The target is a four helix bundle protein from Bacteroidota: MKSELQITKPIADSIVKLCFDVLEFSKLYDQDTSNNPKKIFQCNDDIKEGLNWFIGSETNQEMNKNVRAYKQAVKNTLDVYKNLKISFSNKEKIISTLIDLNQHLTELEKQIK

The starting binder is an 87-residue minibinder: MSEEEKEFEEAVKEFKEAVEELEEAIEKAETEEDRKKVEEKMEKLLEKLKKIVELARKSKSINDAGRWKEVLILALKALDLLLQLPV

The predicted pose of the binder on its target:
Amino acid sequence: MKSELQITKPIADSIVKLCFDVLEFSKLYDQDTSNNPKKIFQCNDDIKEGLNWFIGSETNQEMNKNVRAYKQAVKNTLDVYKNLKISFSNKEKIISTLIDLNQHLTELEKQIK
Amino acid sequence: MSEEEKEFEEAVKEFKEAVEELEEAIEKAETEEDRKKVEEKMEKLLEKLKKIVELARKSKSINDAGRWKEVLILALKALDLLLQLPV
Repeated sequence: MKSELQITKPIADSIVKLCFDVLEFSKLYDQDTSNNPKKIFQCNDDIKEGLNWFIGSETNQEMNKNVRAYKQAVKNTLDVYKNLKISFSNKEKIISTLIDLNQHLTELEKQIK
Repeated sequence: MSEEEKEFEEAVKEFKEAVEELEEAIEKAETEEDRKKVEEKMEKLLEKLKKIVELARKSKSINDAGRWKEVLILALKALDLLLQLPV
């Protein structure tokens, strides 16, 4: 269906952007051995799991359930980044990318129904 | 096989080769210099993924839901490796 394809493209774009943004953060932390960027990387585990659920959906019922779960995972990850007390240069860029991902998932959720 | 399909398949092959190289580099990384090299390989992997996404977007023969699901599977692998980087 053309609509499914239209939504899949922006999700792929958002994931690629997120990967570059997180990698850029890793480079910024290379000089500070007292702060372990693995902790910040790991808050993105929910995004990885949500993508895995989305890819594994085989029915519209599964897709609807998994898209809602993925949206919650994105919101939880956004909350982690927004509550970080550490200031770093691409924090707002990561937050913006996650907001865009949530918006794409919201559009997909509307189309499934 | 069209030229667009050949280009996409070659890009996927290059991505998969880069995955193998990165997986080995992550496993063997011990020094700060090793960690910087792993980060370089991760960046190159993401560039290859970006190329795959662009090829899929531009190609009408690749532009279907099943092929885009394949692209998302590659993106999932990249994210998985990113989260395993030694830091």

The site lies along the target's helices, where nonpolar residues such as Val16, Cys19, Phe20, Leu23, Phe41, Leu51 and Ile55 sit among charged ones such as Lys9, Asp13, Lys27 and Lys48. The binder meets it mainly with its second and third helices. None of these binders has been made or tested, so all structures and outcomes are predictions.

## Step 1: positions 43 and 47

Problem: What happens with leucine in place of Glu43 and alanine in place of Glu47, both in the binder's second helix?

Solution: The variant is far inferior by the score, with no reliable binding pose. Glu43 lies against target Leu23 and forms a salt bridge with Lys27, while Glu47 rests on target Phe20. Leucine cannot pair with a charge and alanine has little reach, so either loss could matter.

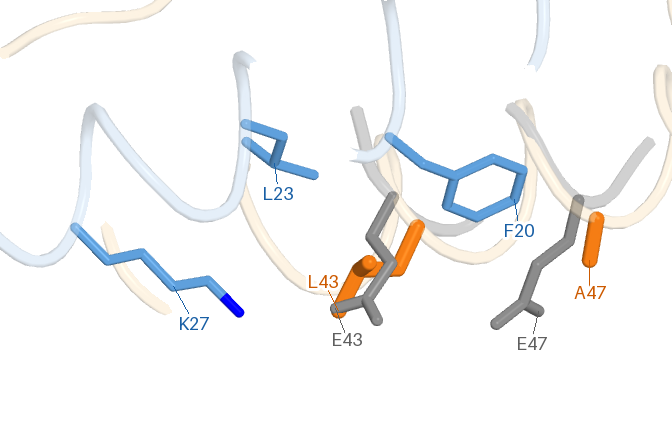
Leucine at 43 and alanine at 47 near target Phe20, Leu23 and Lys27, with old side chains gray, new ones orange and target residues blue. Throughout, dashed lines are the polar contacts of just the one model drawn; the discussion ignores those that don't recur across predictions.

## Step 2: positions 68 and 75

Problem: How does the third helix take phenylalanine in place of Trp68 and isoleucine in place of Ala75?

Solution: By the score it is much inferior, and its placement is uncertain. Trp68 covers target Leu5 and Thr8, and Ala75 touches target Ile15. The smaller ring may cover too little, or isoleucine may crowd a tight spot.

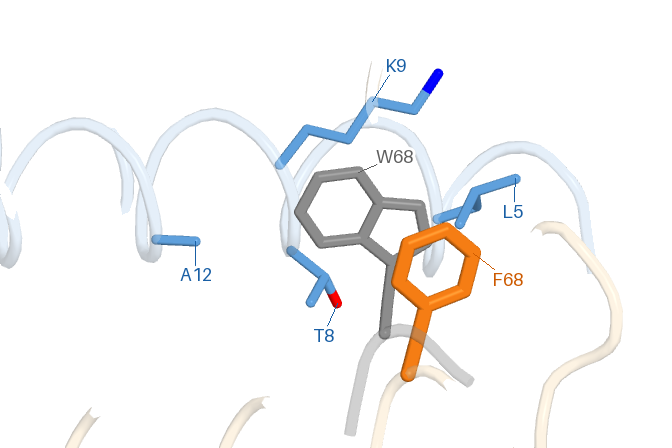
Phenylalanine at 68, laid onto the earlier pose, with target Leu5, Thr8, Lys9 and Ala12.

## Step 3: positions 42 and 87

Problem: What comes of isoleucine in place of both Met42, in the second helix, and Val87, at the binder's tail?

Solution: This pair is superior by the score and becomes the running best. Ile42 keeps methionine's contact with target Leu23. Val87 touches target Pro37 and Lys38, whereas the larger Ile87 reaches Tyr29, Pro37 and Phe41, plausibly a better nonpolar fit. Binder Arg35 also gains a hydrogen bond to the backbone of target Ser26. Neither mutation can be credited alone.

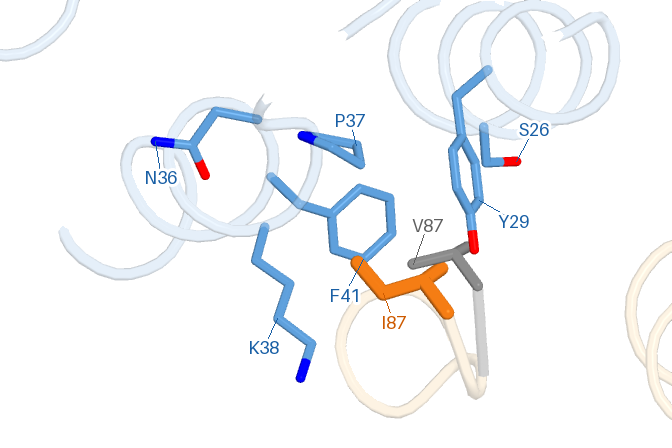
Isoleucine at 87 with target Tyr29, Pro37, Lys38 and Phe41.

## Step 4: positions 76 and 79

Problem: What follows from serine in place of Leu76 and isoleucine in place of Leu79, in the third helix?

Solution: The result is far inferior by the score and has no dependable pose. Leu76 nestles among target Lys48, Leu51, Asn52 and Ile55, and Leu79 against Cys19, Ile47 and Lys48. Serine gives up nonpolar bulk, and isoleucine branches nearer the backbone, so both may spoil the fit.

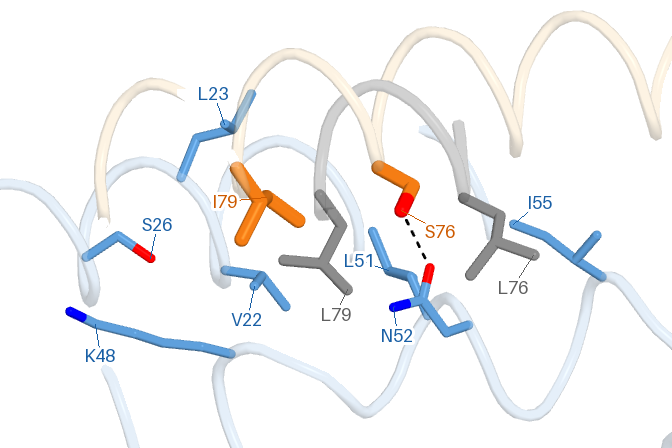
Serine at 76 and isoleucine at 79 with target Lys48, Leu51, Asn52 and Ile55.

## Step 5: positions 57 and 85

Problem: How does the binder fare with histidine in place of Arg57, in the second helix, and phenylalanine in place of Leu85, in the tail?

Solution: It is inferior by the score. Histidine trades arginine's salt bridge with target Asp13 for a hydrogen bond and touches Lys9. Phe85 loses leucine's hold on target Phe41, and binder Glu47 leaves target Phe20. The lost packing may be the cost.

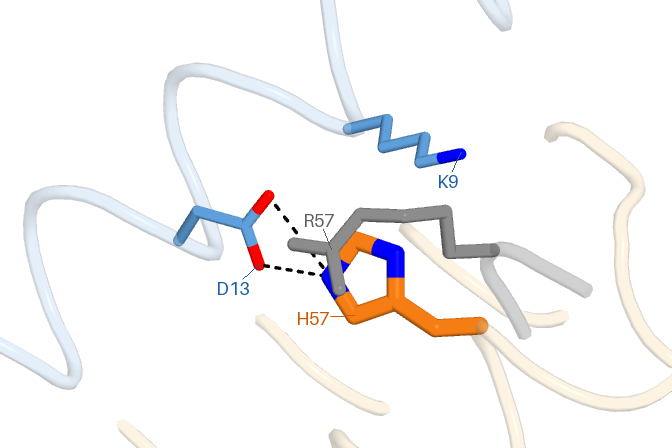
Histidine at 57 with target Lys9 and Asp13.

## Step 6: positions 46 and 68

Problem: What about aspartate in place of Leu46, in the second helix, and isoleucine in place of Trp68?

Solution: The score marks this as far inferior, and no clear pose emerges. Leu46 sits on target Cys19, Phe20 and Leu23, where burying a charge is probably costly. Isoleucine also lacks the broad ring that Trp68 spreads over target Thr8, Lys9 and Ala12 in the running best.

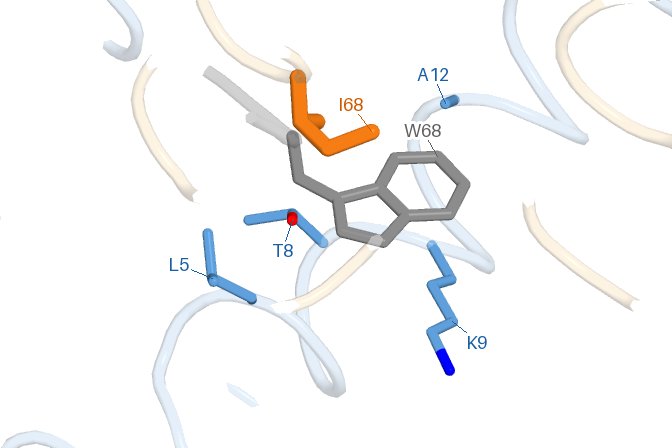
Isoleucine at 68, laid onto the earlier pose, with target Thr8, Lys9 and Ala12.

## Step 7: positions 57 and 64

Problem: What is the effect of threonine in place of Arg57 and glutamate in place of Asp64, in a loop?

Solution: Superior by the score, this variant becomes the running best. The salt bridge to target Asp13 goes, and Thr57 leans on target Lys9 instead. Position 64 has no lasting target contact before or after. The bridge appears dispensable, though the contacts do not clearly explain the gain.

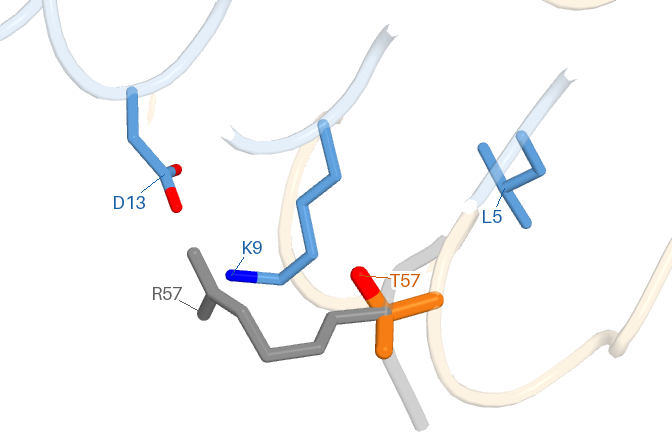
Threonine at 57 with target Leu5, Lys9 and Asp13.

## Step 8: positions 76 and 79

Problem: What happens with glutamine in place of Leu76 and lysine in place of Leu79?

Solution: The design is much inferior by the score and cannot be placed reliably. Polar groups replace leucines that meet target Cys19, Ile47, Leu51 and Ile55. They probably suit this greasy surface poorly, and target Lys48 may repel the new lysine.

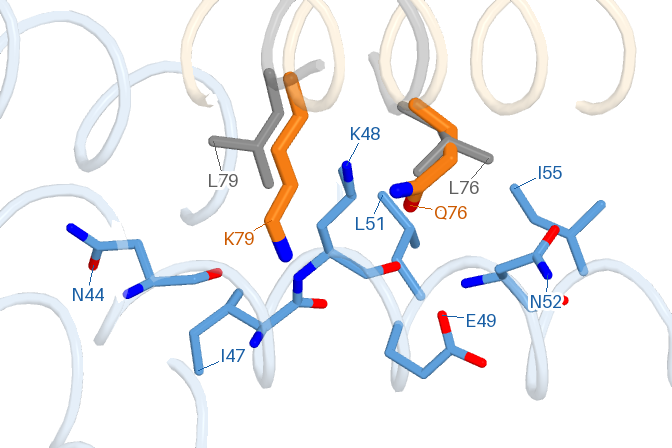
Glutamine at 76 and lysine at 79, laid onto the earlier pose, with target Ile47, Lys48, Leu51 and Ile55.

## Step 9: positions 76 and 79

Problem: How do alanine in place of Leu76 and tyrosine in place of Leu79 perform?

Solution: Together they are far inferior by the score. Ala76 keeps only target Leu51, losing Lys48, Asn52 and Ile55. Tyr79 retains leucine's partners, adds target Leu18 and hydrogen bonds to Asn44, but binder Leu83 and Ile87 slip off target Phe41 and Pro37. Extra bulk at 79 apparently cannot replace that at 76.

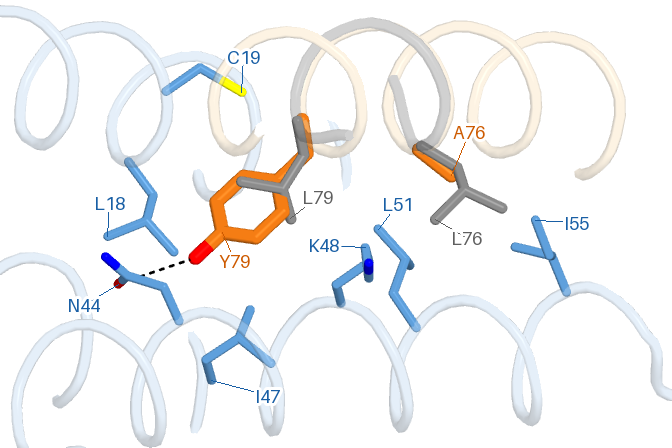
Alanine at 76 and tyrosine at 79 with target Leu18, Asn44, Lys48 and Leu51.

## Step 10: positions 35 and 66

Problem: What comes of glutamine in place of Arg35, in the second helix, and lysine in place of Gly66, in the third?

Solution: By the score, the pair is inferior. Arg35 and Gly66 only graze target Ser26 and Glu4, and their replacements hold no steady contact. Binder Glu39 and Ile42 leave target Leu23, and Thr57 leaves Lys9, suggesting an indirect shift in the fit.

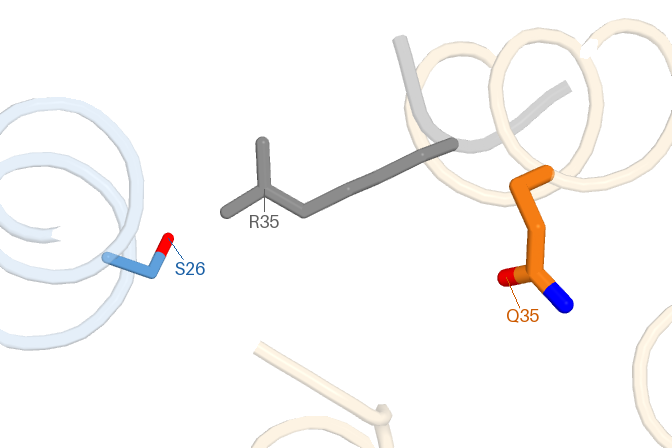
Glutamine at 35 with target Ser26.

## Step 11: positions 77 and 79

Problem: How does the third helix fare with isoleucine in place of Lys77 and tyrosine in place of Leu79?

Solution: This version is inferior by the score. Neither residue at 77 engages the target. Tyr79 adds target Leu18 and Asn44, while binder Ile87 again loses target Pro37. The drop is smaller than in step 9, hinting that keeping Leu76 matters.

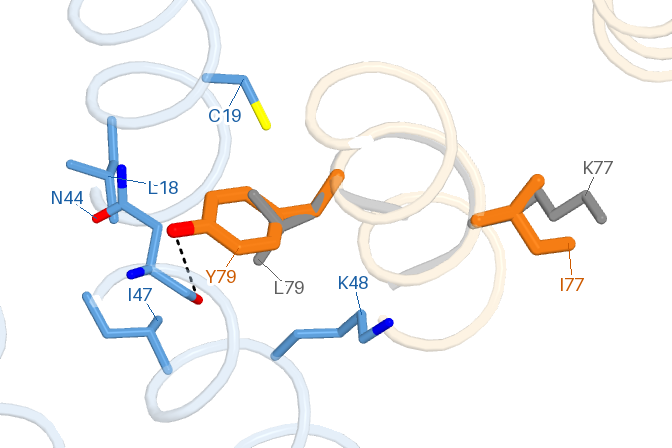
Isoleucine at 77 and tyrosine at 79 with target Leu18, Cys19 and Asn44.

## Step 12: positions 46 and 62

Problem: What follows from tryptophan in place of Leu46 and aspartate in place of Ile62, in a loop?

Solution: The outcome is far inferior by the score, with an uncertain pose. Tryptophan may be too large for leucine's space against target Cys19 and Phe20. Ile62 has no regular target partner, but a charge there could disturb the binder's own fold.

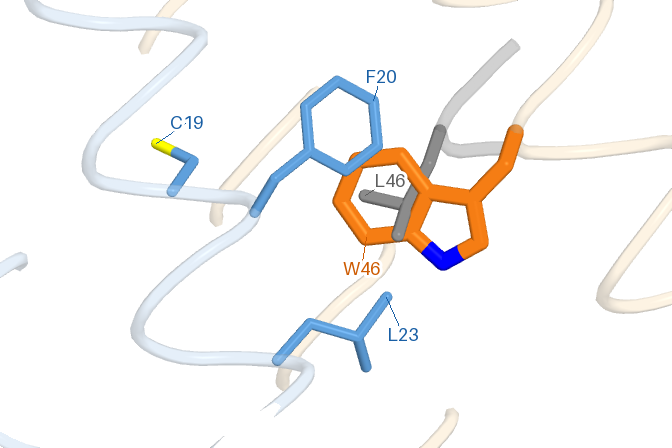
Tryptophan at 46 with target Cys19, Phe20 and Leu23.

## Step 13: positions 46 and 49

Problem: How does the second helix take isoleucine in place of Leu46 and valine in place of Leu49?

Solution: The score rates it much inferior, and no trustworthy pose is found. Leu46 meets target Cys19 and Phe20, and Leu49 meets Val16. Both replacements are nonpolar but branch near the backbone, which suggests that shape matters too.

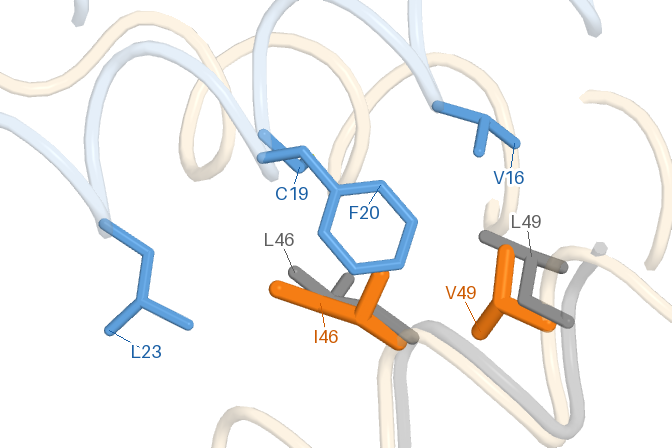
Isoleucine at 46 and valine at 49, laid onto the earlier pose, with target Val16, Cys19 and Phe20.

## Step 14: positions 65 and 83

Problem: What about lysine in place of Ala65, in a loop, and asparagine in place of Leu83, in the third helix?

Solution: This design is far inferior by the score. Position 65 still has no steady target partner. Leu83 fits against target Phe41, Asn44 and Lys48, whereas Asn83 hydrogen bonds to Asn44 and Asp45. These bonds seem a poor exchange for nonpolar packing.

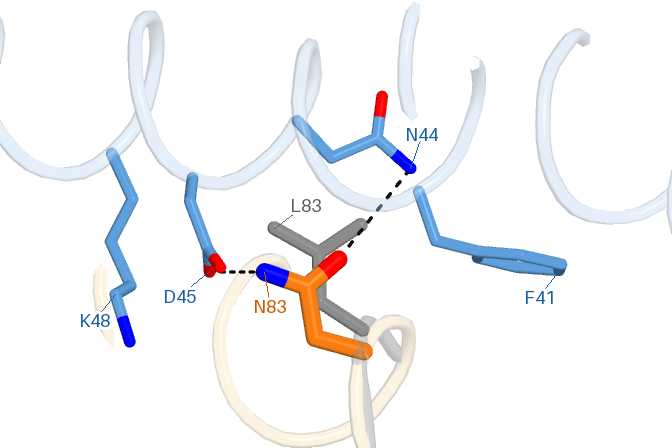
Asparagine at 83 with target Phe41, Asn44, Asp45 and Lys48.

## Step 15: positions 57 and 79

Problem: What is the effect of lysine in place of Thr57 and phenylalanine in place of Leu79?

Solution: The combination is inferior by the score. Lys57 leaves target Lys9 and restores the salt bridge to Asp13. Phe79 adds target Leu18 and Asn44, and binder Lys50 gains target Val16 and Phe20. These gains leave the drop unexplained, though binder Glu39 loses target Leu23 and binder Glu54 nears the like-charged target Asp13.

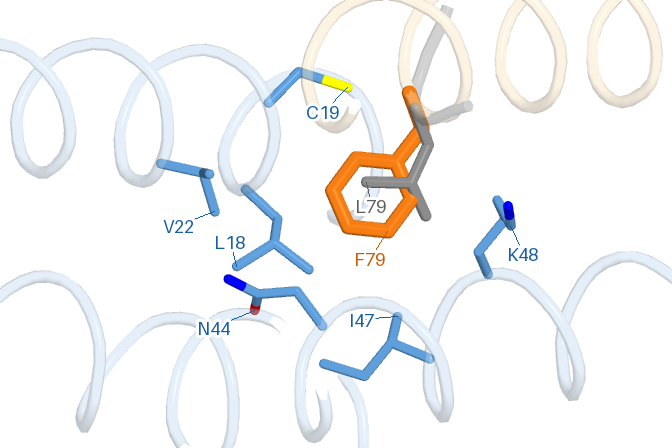
Phenylalanine at 79 with target Leu18, Cys19, Asn44 and Ile47.

## Step 16: positions 53 and 76

Problem: What happens with alanine in place of both Val53, in the second helix, and Leu76?

Solution: By the score, the variant is far inferior. Ala53 loses valine's light touch on target Ala12, Asp13 and Val16, and Ala76 again reaches only Leu51. Binder Trp68 and Leu72 also leave target Thr8. With step 9, this points to a gap at 76 as the likely cause.

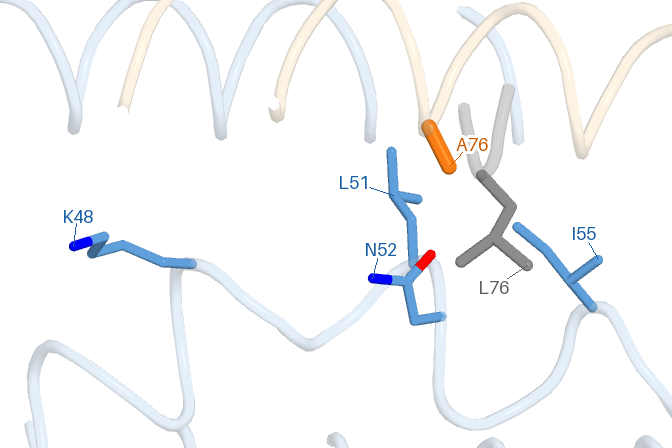
Alanine at 76 with target Lys48, Leu51, Asn52 and Ile55.

## Step 17: positions 50 and 83

Problem: How do phenylalanine in place of Lys50, in the second helix, and asparagine in place of Leu83 perform?

Solution: They are much inferior by the score, leaving no reliable pose. Lys50 only brushes target Val16, where a ring might crowd. Leu83 covers target Phe41, and its replacement, shared with step 14, is the likelier cause.

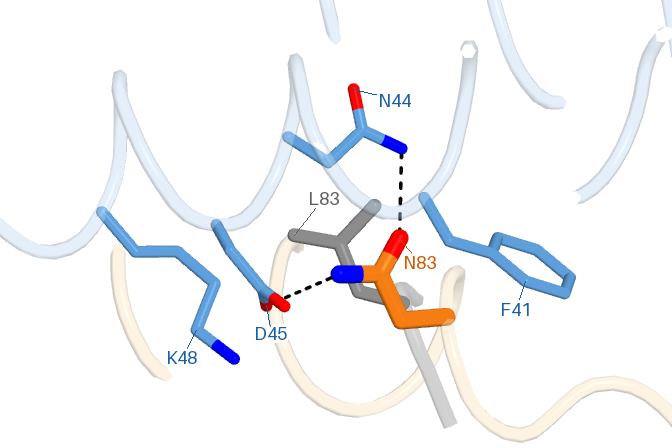
Asparagine at 83 with target Phe41, Asn44, Asp45 and Lys48.

## The final design

The overall best comes from step 7 and carries Ile42, Thr57, Glu64 and Ile87. It is superior to the start by the score, and its interface is predicted with confidence.

Its sequence is: MSEEEKEFEEAVKEFKEAVEELEEAIEKAETEEDRKKVEEKIEKLLEKLKKIVELATKSKSINEAGRWKEVLILALKALDLLLQLPI

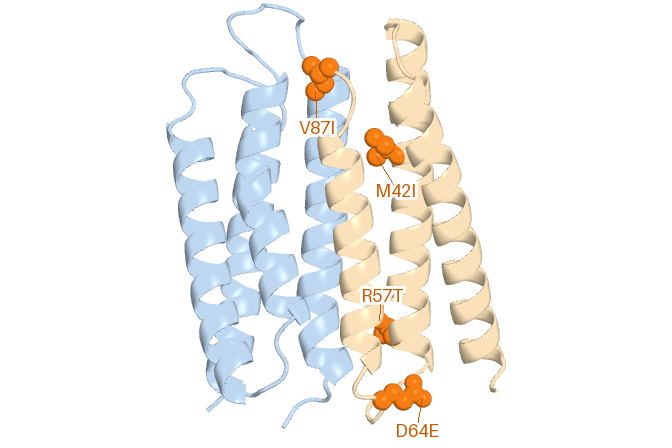
The final complex, with the target pale blue, the binder pale orange and side chains that differ from the start as orange spheres.

## What this target wants

The predictions favor a core of binder leucines: Leu46 and Leu49 on target Val16, Cys19 and Phe20, Leu76 on Leu51 and Ile55, Leu79 on Cys19 and Ile47, and Leu83 on Phe41. Binder Leu72 and Leu82 extend this surface but are never varied.

Around that core, they favor the binder's broad Trp68 over target Thr8, Ile42 on Leu23, and Leu85 and Ile87 by Phe41. Binder Glu43 and Asp80 retain salt bridges to target Lys27 and Lys48, while a small threonine serves at 57 without one.

They disfavor polar or shrunken side chains in the core, bulky rings at 46, 79 or 85, and isoleucine or valine standing in for core leucines. Extra contacts do not guarantee stronger predicted binding. Since every step pairs two mutations, each preference for a single position remains an inference.